Side-chain changes in a minibinder against FliJ

The target was the flagellar protein FliJ from Methylophilaceae.

Target sequence: MTAQSLVLVTLTELAGKEADQAAEKLVALNKLLEDAQVKLNMLTEYRNDYMAKLARDLETGMDAQSYQNFQSFIRKLDQAVGGQQESVELARNRVSAQRIVWQECQKKKLSYEVLAERSEKKAHQQEQKRDQKLMDEHAMRSSRQPGRG

Starting binder sequence: MKEKRRERFIRLMRLLFEVLYRFNPEKGGVSPEALKREFSNLYRQAMAFVEREEREEEEEEDE

The predicted pose of the binder on its target:
């Protein structure tokens, strides 16, 4: 293994660690997205439950004060659902951005792997060319001297 | 039963407060006193719903 190949292997390993760190952050951001989605689901369920209760109470009769209090609470639930929808969207954007970071780390690792392969292939090809040159020189001496004349 | 309903209520109130007020009331332009009033009003409104559910449950058991 050449000194150049050892450097490229080391760089590949370092790039791999960067990719692992980016992947760990991506997992954490996905967890935050999942948590945000759970909160949205809970708020939506509460809102739907309270809206159904209001509809039933209206069918059986409801004084103006109770209606106003119930509607005020439902408006707060609607505000919370809307705010949480925005939080989910922000979390999705952060996941998407970090996925790009992770992909760039993987591209860096791949480019070091390609360079290491090219370095090894070049060394192998030079060995093959040397062997072929020696065989051509041997065959040329044997065939060119005796027959030409 | 009543304790589990109140646990659900506490969880709802914490979630509503977190989402609506985001633990950053000073950047939202809301004074601490105004925040306390808004939370108290929200709590009272939400507790009325819990108390209504408890009353309805008691009426069903008595029949």
């Amino acid at each position: 293994m050449t000194a150049q190949s050892l450097v490229l292997v080391t760089l590949t390993e370092l790039a791999g660690k960067e990719a692992d760190q980016a992947a760990e952050k991506l997992v954490a951001l996905n967890k935050l997205l999942e948590d945000a989605q759970v909160k949205l689901n809970m708020l939506t369920e509460y809102r739907n439950d309270y809206m159904a209760k209001l509809a039933r109470d209206l069918e059986t009769g409801m004084d103006a004060q109770s209606y106003q209090n119930f509607q005020s609470f439902i408006r707060k639930l609607d505000q919370a659902v809307g705010g949480q929808q925005e939080s989910v969207e922000l979390a999705r954007n952060r996941v998407s951005a970090q996925r790009i970071v992770w992909q760039e780390c993987q591209k860096k690792k791949l480019s070091y792997e390609v360079l290491a392969e090219r370095s090894e292939k070049k060394a192998h090809q030079q060995e093959q060319k040397r062997d072929q040159k020696l065989m051509d020189e041997h065959a040329m001496r044997s065939s060119r001297q005796p027959g030409r004349g | 039963m009543k304790e589990k309903r109140r646990e659900r209520f506490i969880r709802l109130m914490r979630l509503l407060f977190e989402v609506l007020y985001r633990f950053n009331p000073e950047k939202g332009g809301v004074s601490p006193e105004a925040l306390k009033r808004e939370f108290s009003n929200l709590y009272r409104q939400a507790m009325a719903f819990v108390e209504r559910e408890e009353r309805e449950e008691e009426e069903e058991e008595d029949e």

All structures and binding outcomes described here were computed rather than measured.

Following L15W/R22E/F49W, the first candidate showed impaired predicted binding and could not be placed reliably on the target. In the starting design, L15 on the binder's first helix had lain against target K39, M42 and L43, while R22 grazed Q84 and S87. On the second helix, F49 had met target F70. Two tryptophans may have been too bulky, but the charge reversal could also have contributed. The starting design remained the reference, the best design so far.

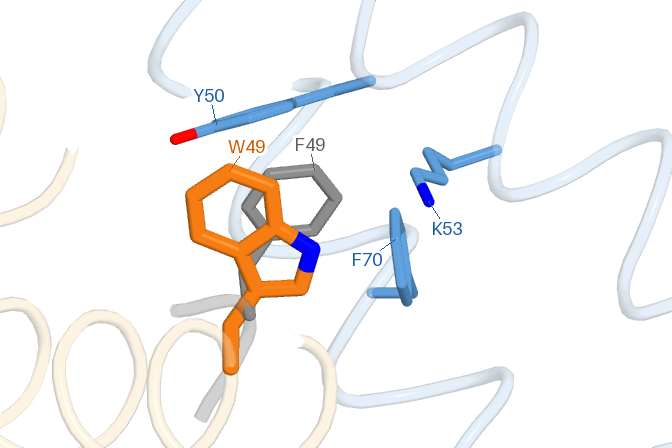
F49W overlaid on the earlier pose near target Y50, K53 and F70, with the old side chain gray, the new one orange and target residues blue. Here and below, any dashes link polar atoms that lie close in one sampled model; some don't hold up in repeat predictions, and the text doesn't count them.

The next candidate, F23S/E56D, helped predicted binding and became the reference. Binder position 23 made no lasting contact as either residue. E56 had also lacked a steady partner, whereas D56 formed a salt bridge with target K53, despite lying near the like-charged D57. Binder R52 also gained packing against target D57. The new ion pair was a plausible source of the gain, although neither mutation was tested alone.

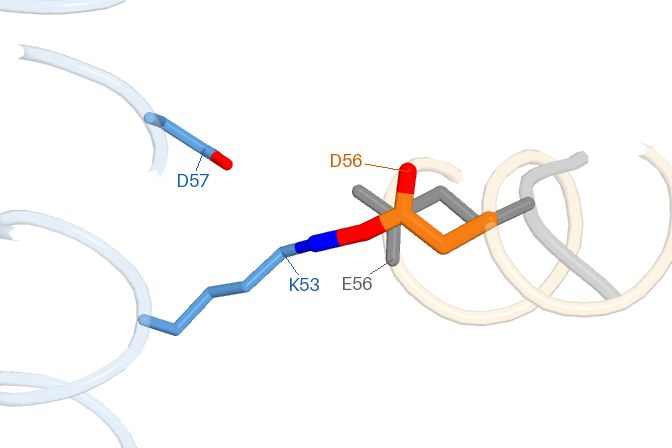
E56D beside target K53 and D57.

L16Y/R52V was likely a large setback and was discarded. Binder L16 had nestled against target F73 and L77, and R52 had paired with D57 while resting on K53 and F70. Tyrosine brought a ring and a hydroxyl to a hydrophobic site, and valine had neither the reach nor the charge of arginine. Either could explain why no dependable binding arrangement emerged.

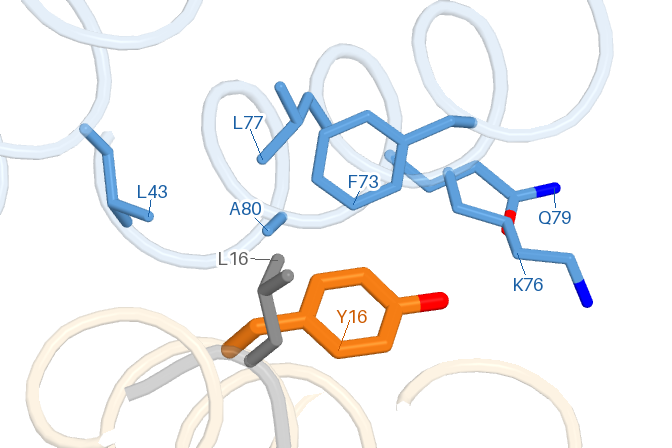
L16Y among target L43, F73, K76, L77, Q79 and A80.

As for F9L/F49Y, the binder was predicted to bind about as well as before, and the reference stood. Binder position 9 merely exchanged a glancing contact with target Y46 for one with Y50. F49 had touched target Y50, F70 and F73, whereas the tyrosine kept F70 and leaned on K53. This part of the interface seemed to tolerate some rearrangement.

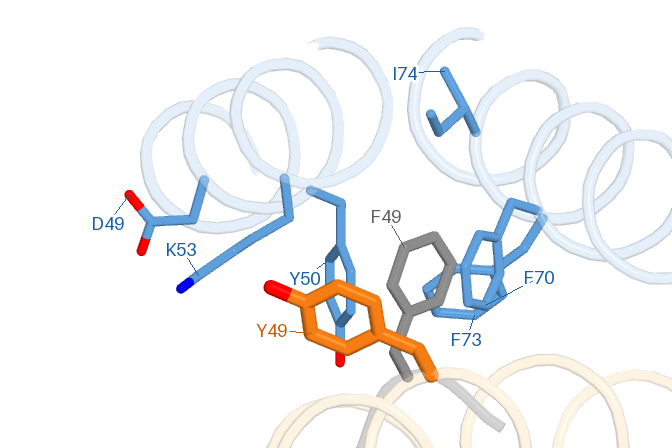
F49Y near target Y50, K53, F70 and F73.

With L15K/Q45R, predicted binding was severely impaired, and the candidate, which had no well-defined position on the target, was dropped. Binder L15 had packed against target K39 and M42, so lysine put a positive charge on a nonpolar contact next to another lysine. Q45 had rested on target S72 and F73, where the longer arginine may have fitted poorly.

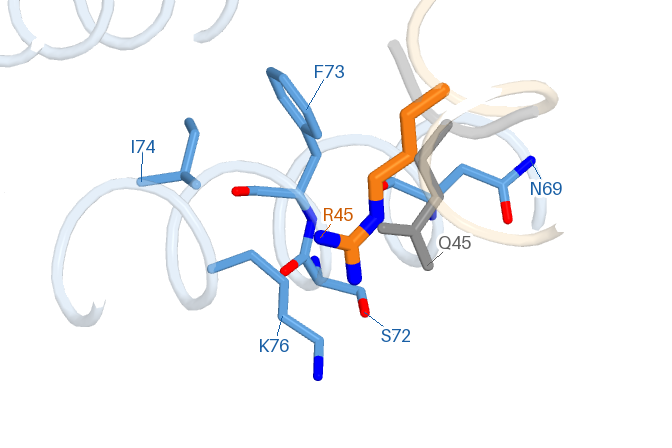
Q45R overlaid on the earlier pose near target N69, S72, F73 and K76.

The single mutation F49I improved predicted binding and was carried forward. Isoleucine met the same target residues as phenylalanine had, Y50, F70 and F73, so the partners alone did not explain the gain. A compact, branched side chain may have fitted among these three rings more comfortably than a fourth ring did.

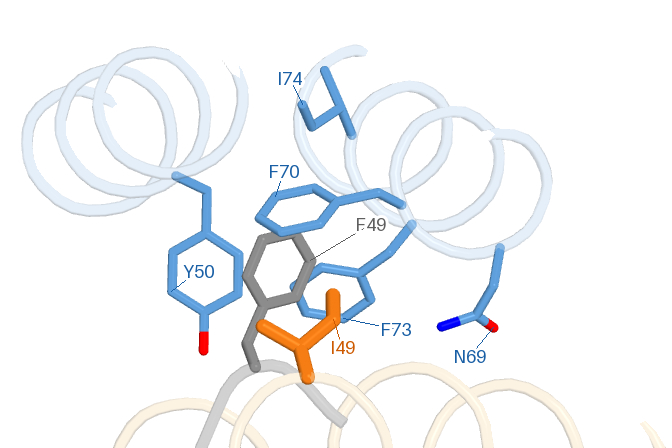
F49I among target Y50, F70 and F73.

R11E/E53F was likely an improvement, and it became the reference. On the binder's first helix, R11 had only brushed target Y46, but E11 hydrogen-bonded to it and packed against M42. On the second, F53 gave up the glutamate's salt bridge with target K53 and lay against Y50 and K53, while binder D56 paired with that lysine. A lysine offers both a hydrocarbon stem and a charged tip, and this arrangement could use both. The gain could not be divided between the mutations.

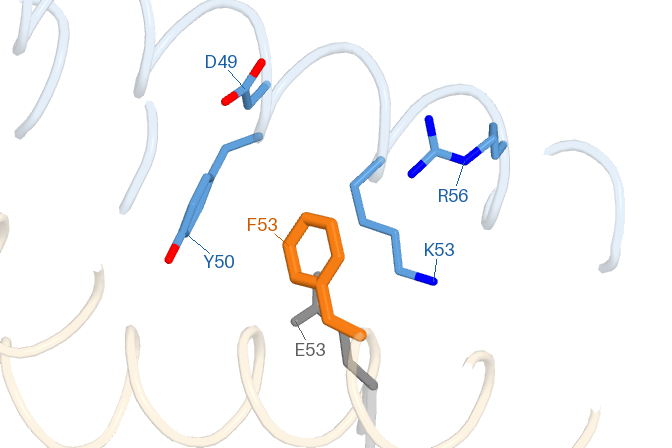
E53F near target D49, Y50, K53 and R56.

As for L12M/R52I, the binder ended up with far worse predicted binding, and neither mutation was kept. M12 retained the leucine's partners, target Y46, Y50 and F73, although binder R8 lost a backbone hydrogen bond to Y46. I52 touched target F70 but lacked the arginine's salt bridge with D57 and its contact with M62. Both candidates that removed R52 had now fared badly, suggesting that its charge mattered, though each carried a second mutation.

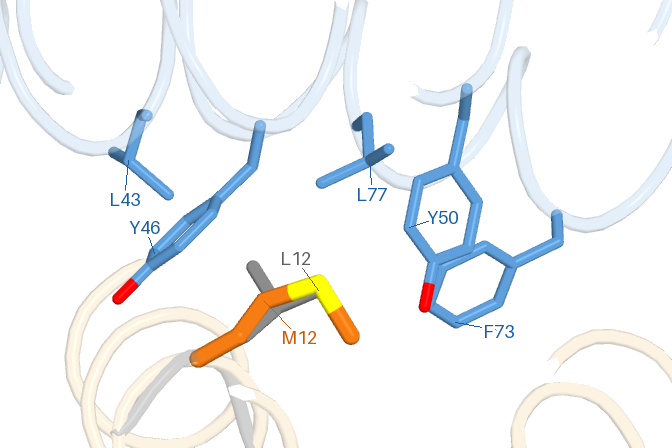
L12M among target L43, Y46, Y50, F73 and L77.

Following R8Y/F53D, the complex showed weaker predicted binding, and the reference was retained. Binder Y8 still lay on target Y46, but lost the backbone hydrogen bond there and traded a salt bridge with D49 for a hydrogen bond. D53 paired with target K53, at the cost of the ring's packing and of sitting near the negative D57. Binder D56 lost its own bridge to K53, perhaps through competition, and E11 lost its hold on M42 and Y46. New contacts from binder L15 to target Y46, and from R52 to the G61 backbone, apparently did not compensate.

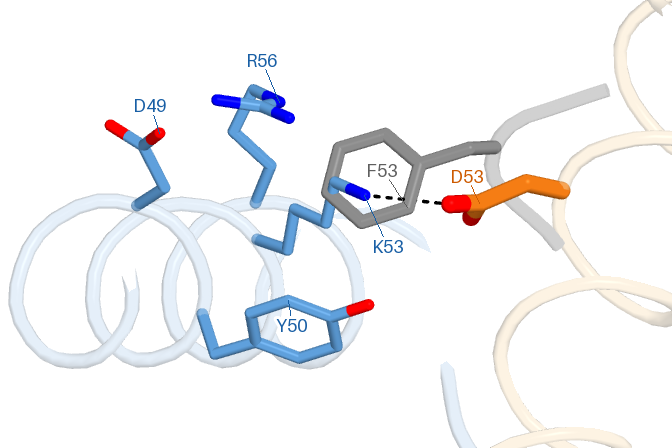
F53D near target D49, Y50, K53 and R56.

E18K/E38L/V50L hurt predicted binding badly, gave no trustworthy model of the complex, and was set aside. Binder E18 had formed a salt bridge with target K39, which a lysine would be expected to repel. E38 had no steady partner in the reference, and V50 only skimmed target Y50. The charge reversal was the most evident suspect, though it was not isolated.

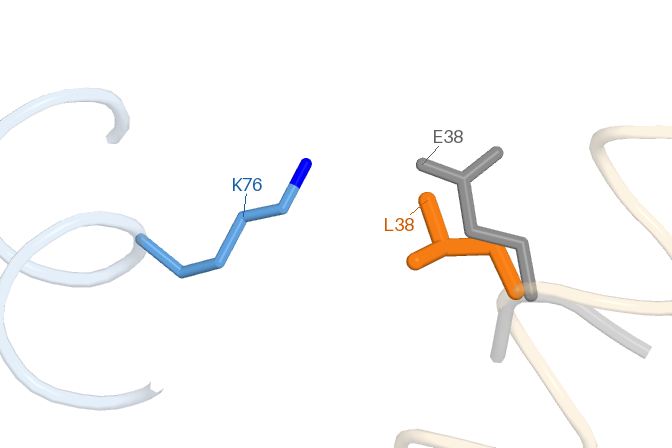
E38L overlaid on the earlier pose near target K76.

D56N was likely a setback and was not adopted. The amide hydrogen-bonded to target D57, relieving the meeting of like charges, but the salt bridge with target K53 disappeared. Since the two side chains are nearly the same size, the result suggested that a negative charge here was worth more than the nearby repulsion cost.

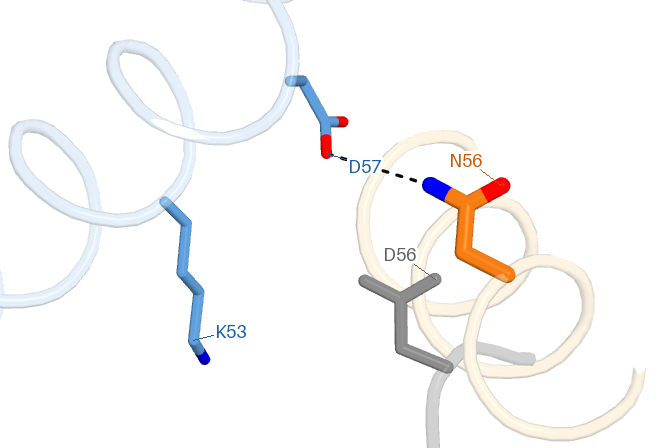
D56N beside target K53 and D57.

As for L16A, predicted binding became far worse, and the binder kept its leucine. Alanine is well suited to a helix, but its methyl group could hardly fill the space that L16 had occupied against target F73 and L77. That this mutation alone left the binder's placement uncertain marked the leucine as a probable anchor.

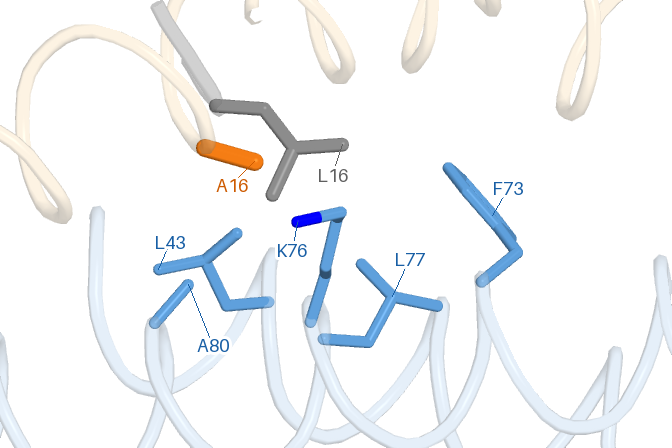
L16A among target L43, F73, K76, L77 and A80.

After L12T/A46V, the complex showed greatly impaired predicted binding, with no settled geometry, and the reference stayed. Binder L12 had spanned target Y46, Y50 and F73, a ring-lined site probably ill suited to a short, polar threonine. A46 had sat against target F73, where valine may have been crowded. Both new residues also branch close to the backbone, which tends to disfavor helices.

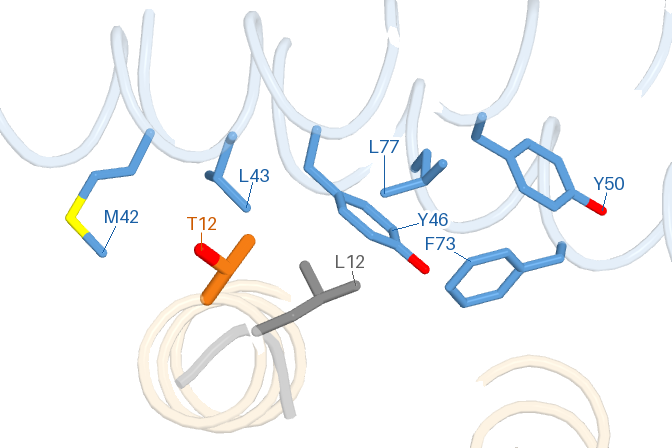
L12T among target M42, L43, Y46, Y50, F73 and L77.

L20F/A46G/D56E helped predicted binding and became the reference. Binder F20 offered a broader face to the leucine's former partners, target K76, Q79 and A80, while G46 retained only a faint contact with F73. The restored E56, unengaged in the starting design, now packed on target K53 and formed salt bridges with both K53 and R56. Binder L12 also reached target L77, and V19 reached G83. Removing the alanine's methyl may have let the helices settle closer to the target, but no mutation could be credited separately.

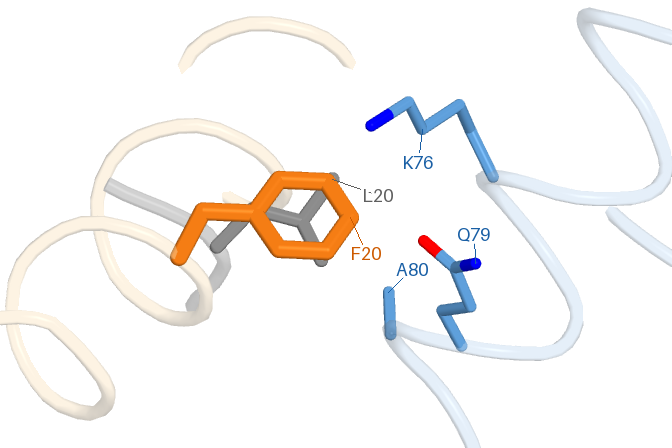
L20F against target K76, Q79 and A80.

S23Q was likely a wash and was not carried forward. Binder S23 had no steady partner, whereas glutamine reached target Q84 and S87 with hydrogen bonds. Such bonds at an exposed edge may simply replace bonds to water and so add little.

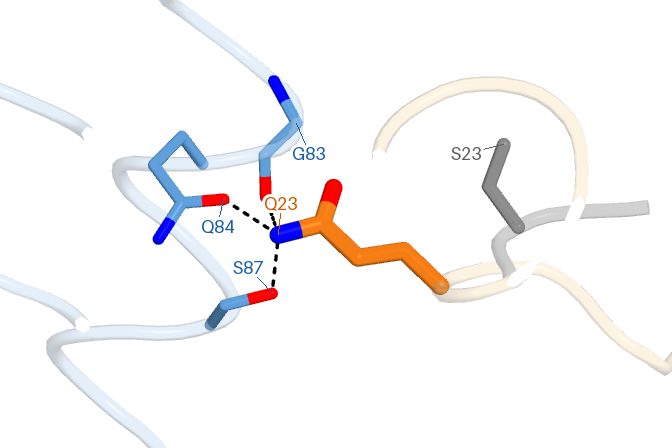
S23Q near target G83, Q84 and S87.

With L16E/L42M, the binder ended up much worse in predicted binding, could not be positioned with confidence, and was rejected. Glutamate put a charge where L16 had met target F73 and L77, presumably a costly place to shed water. Binder L42 had lain on target F73 and K76, and the effect of the milder change to methionine could not be separated.

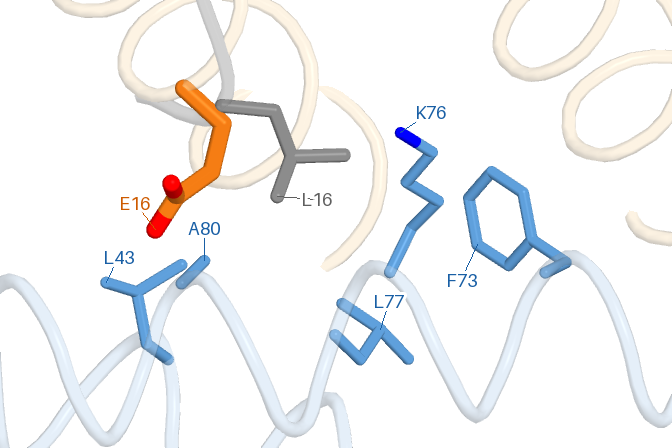
L16E overlaid on the earlier pose among target L43, F73, K76, L77 and A80.

Following R8Y/L42Q/Q45F, predicted binding fell sharply, no convincing complex formed, and the reference was unchanged. Binder R8 had packed on and hydrogen-bonded with target Y46. Glutamine made the L42 contact with target F73 and K76 polar, while phenylalanine removed the amide from Q45, which had hydrogen-bonded with target N69 and S72. These two mutations plausibly mismatched their sites in opposite directions.

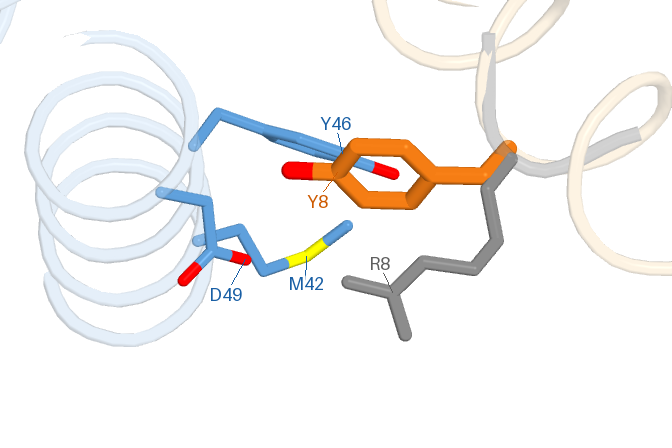
R8Y overlaid on the earlier pose near target M42, Y46 and D49.

The best design overall was the one produced by L20F/A46G/D56E. It differed from the start by R11E/L20F/F23S/A46G/F49I/E53F, position 56 having returned to glutamate. Its predicted binding was far better than that of the starting design, and its interface was modelled with confidence.

Final binder sequence: MKEKRRERFIELMRLLFEVFYRSNPEKGGVSPEALKREFSNLYRQGMAIVERFEREEEEEEDE

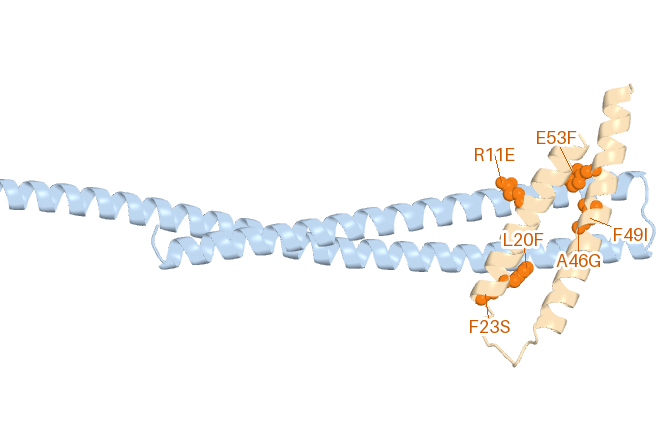
The final complex, with the target pale blue, the binder pale orange and the side chains that differ from the start as orange spheres.

The predictions favored a hydrophobic core built around target F73 and its neighbors Y46, Y50, F70 and L77. On the binder, this meant leucine at position 16, the best-supported anchor, and isoleucine rather than phenylalanine at 49. Leucines at 12, 15 and 42, phenylalanines at 20 and 53, and a very small residue at 46 completed the packing, although the evidence for these came from combined mutations.

Around that core, the predictions favored complementary polar groups: an acid at binder position 56 for target K53, E18 for target K39, R52 for target D57, R8 and E11 at target Y46, and Q45 at target N69 and S72. They argued against shrinking L16 or neutralizing position 56 and, less directly, against bulky or polar replacements for the core leucines or loss of the charges at 18 and 52. Extra hydrogen bonds from position 23, at the rim, brought no predicted benefit.